Researcher: The target is a putative two-component response regulator receiver (CheY-like protein) from Bradyrhizobium: MAGPMRANDRARILIVEDDPLIGFDLAVELEHAGFAVVGVAPSVAKALTLFEQHGCDLAILDVNLGRETSAPIASMLAAAHVPFIGVTGYLVDQCPPEFSAVPLLSKPFQTTRLVAELRRQLSTQS

The starting nanobody, numbered sequentially along its chain, is: QVQLVESGGGLVQPGGSLRLSCVASGFNRKTLAQRHGGWFRQAPGKEREGLSLITGVGVEETSYSDSVKGRFTISRDNAKNTVYLQMNSLKPEDTAVYYCVAQNPGTPRILFYWGQGTQVTVSS

Modelled complex:
Amino acid sequence: MAGPMRANDRARILIVEDDPLIGFDLAVELEHAGFAVVGVAPSVAKALTLFEQHGCDLAILDVNLGRETSAPIASMLAAAHVPFIGVTGYLVDQCPPEFSAVPLLSKPFQTTRLVAELRRQLSTQS
Amino acid sequence: QVQLVESGGGLVQPGGSLRLSCVASGFNRKTLAQRHGGWFRQAPGKEREGLSLITGVGVEETSYSDSVKGRFTISRDNAKNTVYLQMNSLKPEDTAVYYCVAQNPGTPRILFYWGQGTQVTVSS
């Protein structure tokens, strides 16, 4: 039904972030802001598993996950027509091309900026 | 009904130490050890700040924010279903209400369980 939103119709967010505390803090902040967090994945392998099991309406991808990038997740989400935003601590020209057409927030970023971007992305999808 | 209860807060002088405890009850057959446990704090007029996390599923890992790294230590006693935060070298800036939080990883939606908070006041 495309009618009025119910109170439990929260947008479902997948977080891909290798630092456990950063991921935990983001999950807490997003739940407070009215989103439902389906999971926090520290690696490409875990992110693929969580996406296959639960899906999501939008994802937040830390570009660098330590010894790997999140580029494979970005490619899969693009193929599945699932929007995502990137976050990075590096210069923009060092980001994989899979992030060239999506919003990219530099670390450190304010939670309010992240939430605003998530809502912008979700509104263009409805 | 899931309950998290913090204890160990109070008034302490700068440079002092406190040990916070978070005892969980009401989890079915699973213990707090099978969940991620963490500590947050909130000072008056400031945003809630994540301090530390101890992971529950898989290999146990600990993480700390830069503001407390080297001074605070998170630990867990699985037999007592308790998570601790050892706070050393306390500063007036550490004055806040401290909250314990638990998270169920691997569910279709992450669920958070919060304690009621315990006051920590650091003043000379």

Modeller: Every structure and effect here is a computed prediction, plausible but unmeasured.

Researcher: Does R109->G/F112->H in the binder favour binding or disfavour it?

Modeller: It is predicted to disfavour it greatly, so the start remains our reference. There, in CDR3, R109 forms a salt bridge with target E31, and F112 rests on target F24, A27, V28 and E31. The mutant has no reliable pose, perhaps because histidine is too polar for that largely hydrophobic helix face.

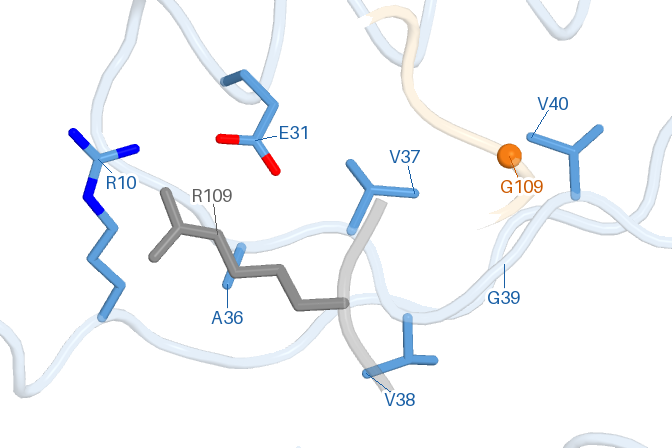
R109->G overlaid on the reference pose, with the old side chain gray, the new one orange and target residues, including R10, E31 and A36, blue. Here and below, any dashes link polar atoms that lie close in one sampled model; the description keeps to bonds found in a majority of the models.

Researcher: Would R109->Y/I110->L hurt how the binder sticks?

Modeller: No, it is predicted to help, and this becomes the reference. Y109 keeps contact with target A36 and loses the salt bridge, but may relieve repulsion from target R10. L110, like isoleucine, lies against target V37 and G39, with a backbone hydrogen bond to V37. In the framework, R48 gains a salt bridge with target E29 and contact with H32, while binder E47 hydrogen-bonds to the target's T111 backbone. Neither substitution can be credited alone.

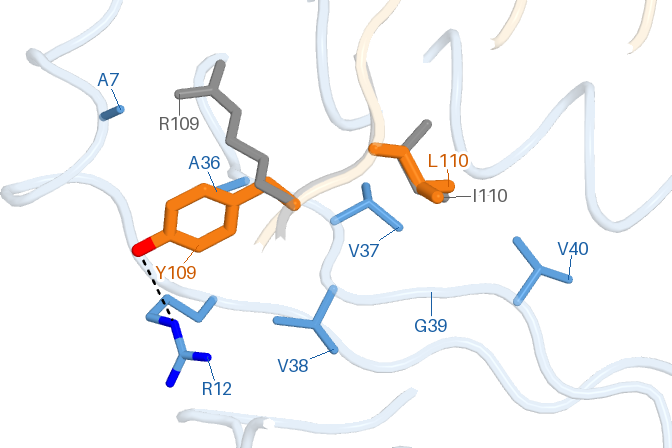
R109->Y/I110->L beside target A36, V37 and G39.

Researcher: True or false: L53->M/V101->K makes it a weaker binder.

Modeller: True, far weaker in prediction, with no dependable pose. L53 in CDR2 covers target P20, L21 and F24, and V101 in CDR3 also meets F24. Burying a charged lysine there could be costly, though methionine may contribute.

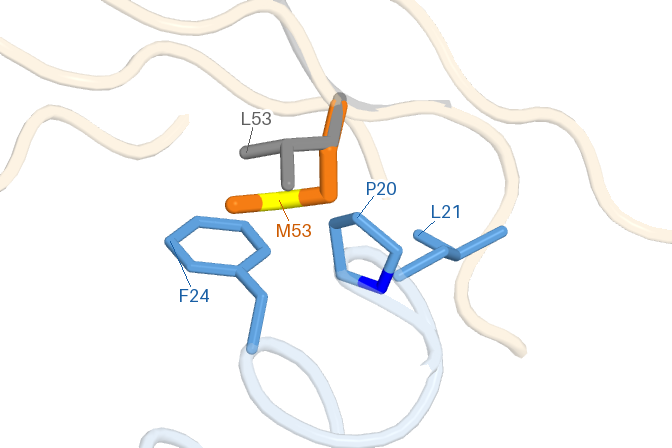
L53->M overlaid on the reference pose near target P20, L21 and F24.

Researcher: Is P108->A/F112->L favourable or unfavourable?

Modeller: Strongly unfavourable in the model, which cannot place the binder with confidence. P108 only grazes target V38, whereas F112 sits against target A27, V28 and E31. Leucine may fill that space less well than a ring, and removing proline may loosen CDR3.

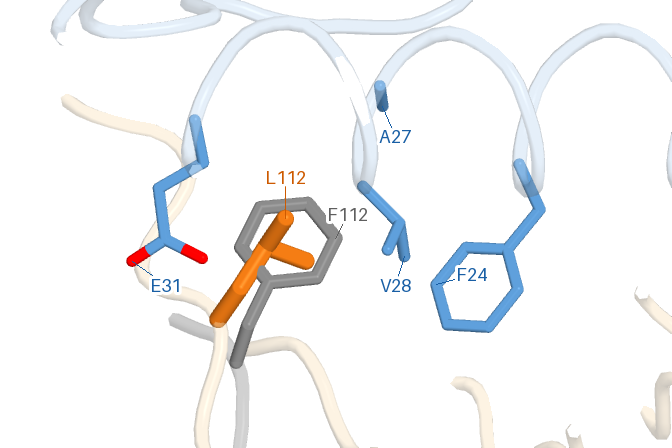
F112->L beside target F24, A27, V28 and E31.

Researcher: Would P108->S/Y109->G hurt binding?

Modeller: No, likely no real effect, as modelled, and the reference stays. Y109's packing against target A36 goes, and both new residues merely skim the target around V38 and H54. Binder E47 loses its hydrogen bond, while F112 gains contact with target V37. The tyrosine seems dispensable, at least alongside S108.

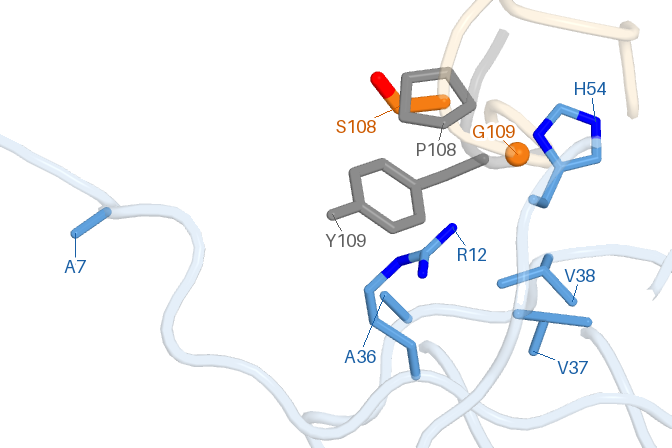
P108->S/Y109->G near target A36, V37, V38 and H54.

Researcher: True or false: L53->N/L110->Y weakens binding.

Modeller: True, predicted binding falls sharply, and no clear pose emerges. Asparagine puts a polar group where L53 meets target P20, L21 and F24. Tyrosine may be too bulky for L110's place against target V37 and G39. Either could be responsible.

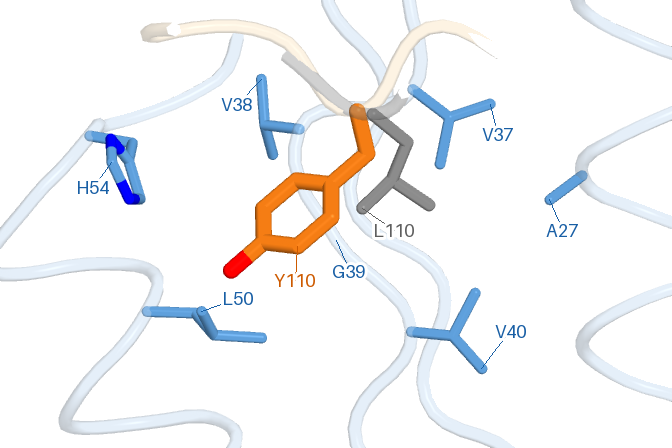
L110->Y beside target V37, G39 and V40.

Researcher: Does L53->V/F112->E favour binding or disfavour it?

Modeller: It disfavours it heavily in prediction, leaving the placement uncertain. Valine has less reach toward target L21 and F24, and glutamate would bring a negative charge to where F112 meets target V28 and the acidic E31.

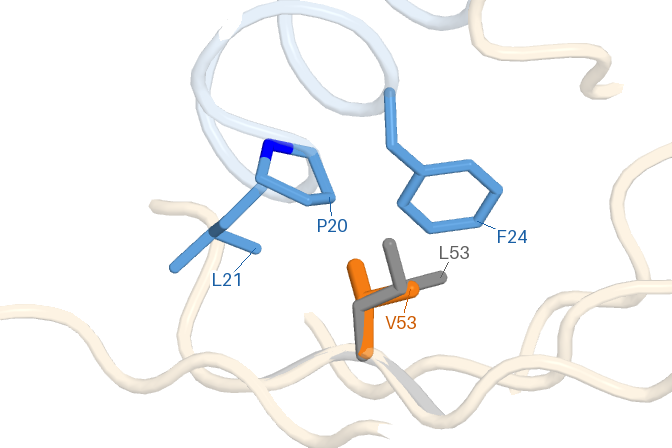
L53->V overlaid on the reference pose near target P20, L21 and F24.

Researcher: Would L53->F/F112->M hurt the binder's hold?

Modeller: Yes, it's predicted to hurt badly, with no trustworthy pose. Both residues stay hydrophobic, which suggests that shape also matters, whether beside target F24 for position 53, beside target V28 for 112, or both.

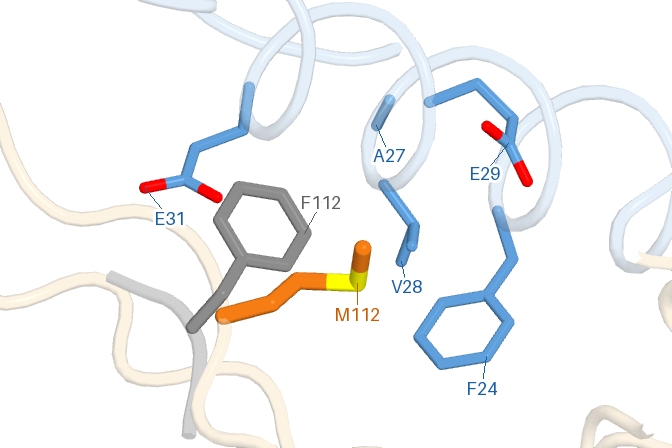
F112->M overlaid on the reference pose near target A27, V28 and E31.

Researcher: True or false: G38->T/Y109->I gives a weaker binder.

Modeller: True, it is expected to be much weaker. In CDR1, T38 presses on target F24, which glycine only brushed, and I109 keeps contact with target A36. However, binder E47 loses its hydrogen bond and R48 leaves target H32. Added bulk at 38 might shift the framework, but that substitution isn't isolated.

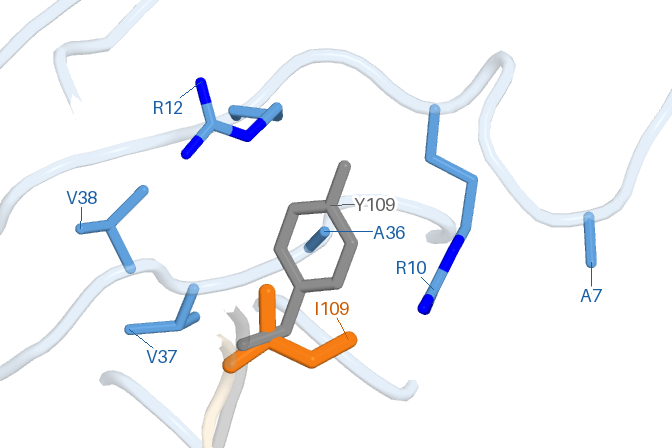
Y109->I beside target R10, R12 and A36.

Researcher: Is G38->Y/F112->Y good or bad for binding?

Modeller: Very bad, the prediction says, and the pose is unresolved. Tyrosine at 38 could crowd target F24, while at 112 it adds a hydroxyl that may not fit against target A27, V28 and E31.

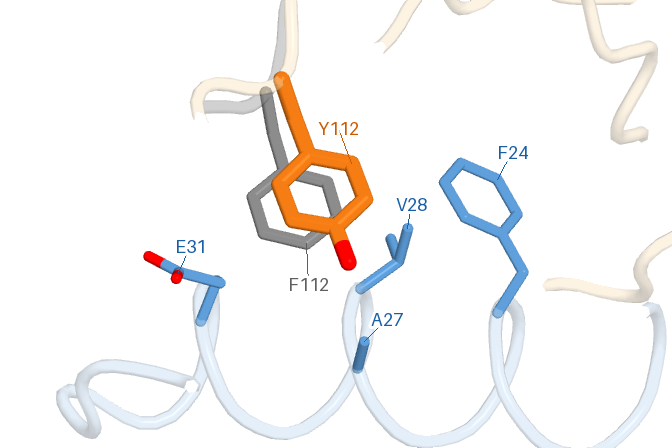
F112->Y beside target F24, A27, V28 and E31.

Researcher: Would T107->E/L110->G hurt how it sticks?

Modeller: Yes, a large loss is predicted. T107 lightly touches target H54, whereas E107 finds no lasting partner. G110 only grazes target E31 and V37, losing leucine's packing and backbone hydrogen bond, and binder R48 leaves target H32. The leucine side chain may hold the backbone in position for that bond.

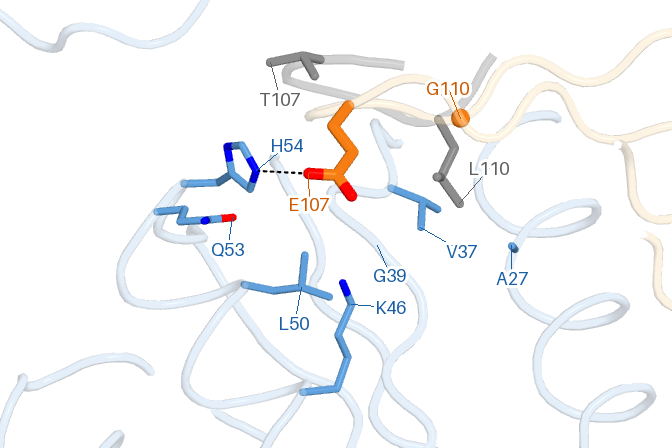
T107->E/L110->G near target V37, G39 and H54.

Researcher: True or false: L53->Y/Y109->M weakens the binder.

Modeller: True, computed binding is far weaker, with no convincing pose. Y109's contact with target A36 seemed expendable earlier, so suspicion falls more on fitting a large tyrosine into L53's place against target P20, L21 and F24.

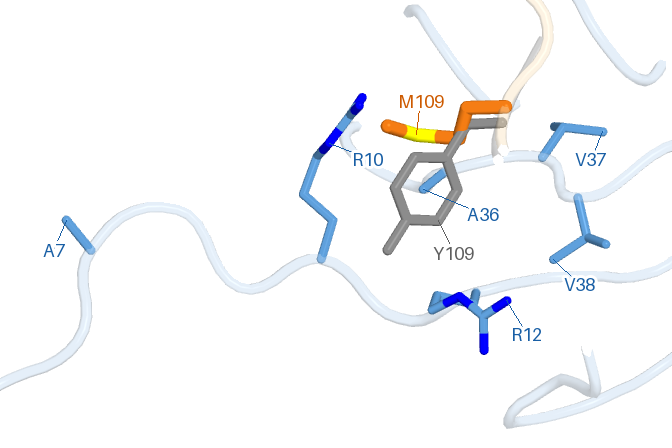
Y109->M beside target R10, R12 and A36.

Researcher: Does G38->W/F112->N favour binding or disfavour it?

Modeller: It is predicted to disfavour it severely, and the binder finds no settled position. Tryptophan may clash with target F24, while the small, polar asparagine is unlikely to replace F112's packing around target V28.

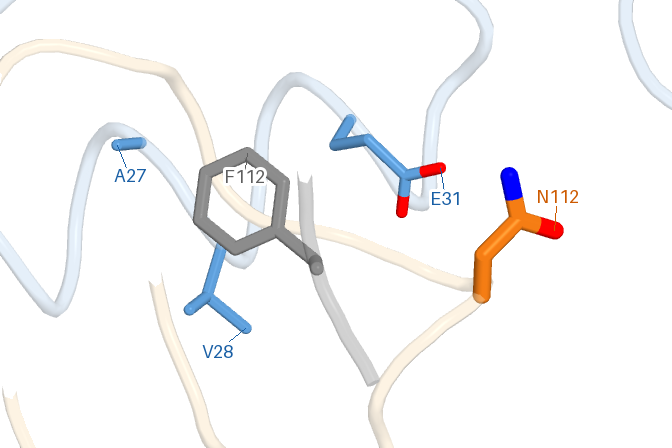
F112->N overlaid on the reference pose near target A27, V28 and E31.

Researcher: Would R35->Q/T107->P hurt binding?

Modeller: No, it's expected to help, and this mutant becomes the reference. Position 35 in CDR1 has no stable target contact before or after, and P107 brushes target H54 as threonine did. The contacts don't explain the gain, though proline might stiffen CDR3.

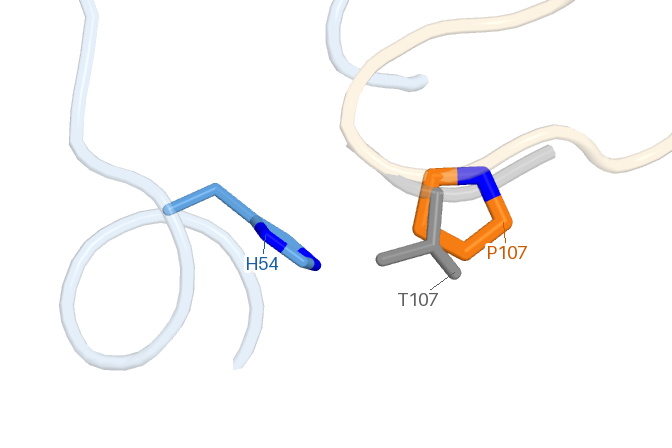
T107->P beside target H54.

Researcher: True or false: N28->T/P108->D makes it a weaker binder.

Modeller: False, it becomes stronger in prediction, and both substitutions are kept. Neither residue at 28 in CDR1 steadily engages the target. D108 grazes target V38, as proline did, and now H54 too. Such light contacts leave the gain unexplained.

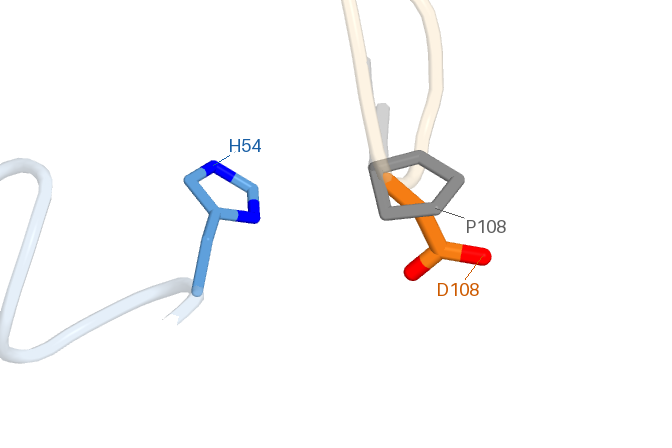
P108->D beside target H54.

Researcher: Which design comes out best overall?

Modeller: The one carrying N28->T/R35->Q/T107->P/P108->D/R109->Y/I110->L, with a confidently modelled interface and far better predicted binding than the start: QVQLVESGGGLVQPGGSLRLSCVASGFTRKTLAQQHGGWFRQAPGKEREGLSLITGVGVEETSYSDSVKGRFTISRDNAKNTVYLQMNSLKPEDTAVYYCVAQNPGPDYLLFYWGQGTQVTVSS

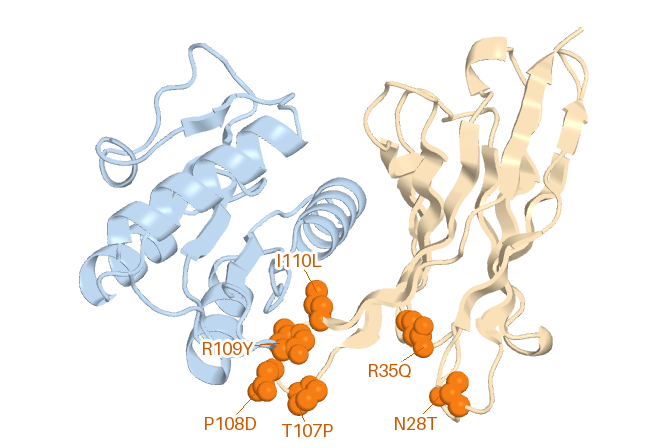
The whole final complex, with the target pale blue, the binder pale orange and side chains that differ from the start as orange spheres.

Researcher: What does this target want from a binder?

Modeller: The predictions favour close, mostly hydrophobic packing on the target helix around F24 and V28, supplied by binder F40, L53, V101, Q103, F112 and W114. Alongside that, they favour an aliphatic residue such as leucine at 110, with its backbone bonded to target V37, and binder R48 reaching target E29 and H32.

There is more freedom at binder 107 to 109, where the preferred design has proline, aspartate and tyrosine, and away from the interface at 28 and 35. The predictions argue for keeping L53, F112 and G38, and against lysine at 101 or glycine or tyrosine at 110. Every mutant departing from that advice fares far worse, although paired substitutions leave each one's share uncertain.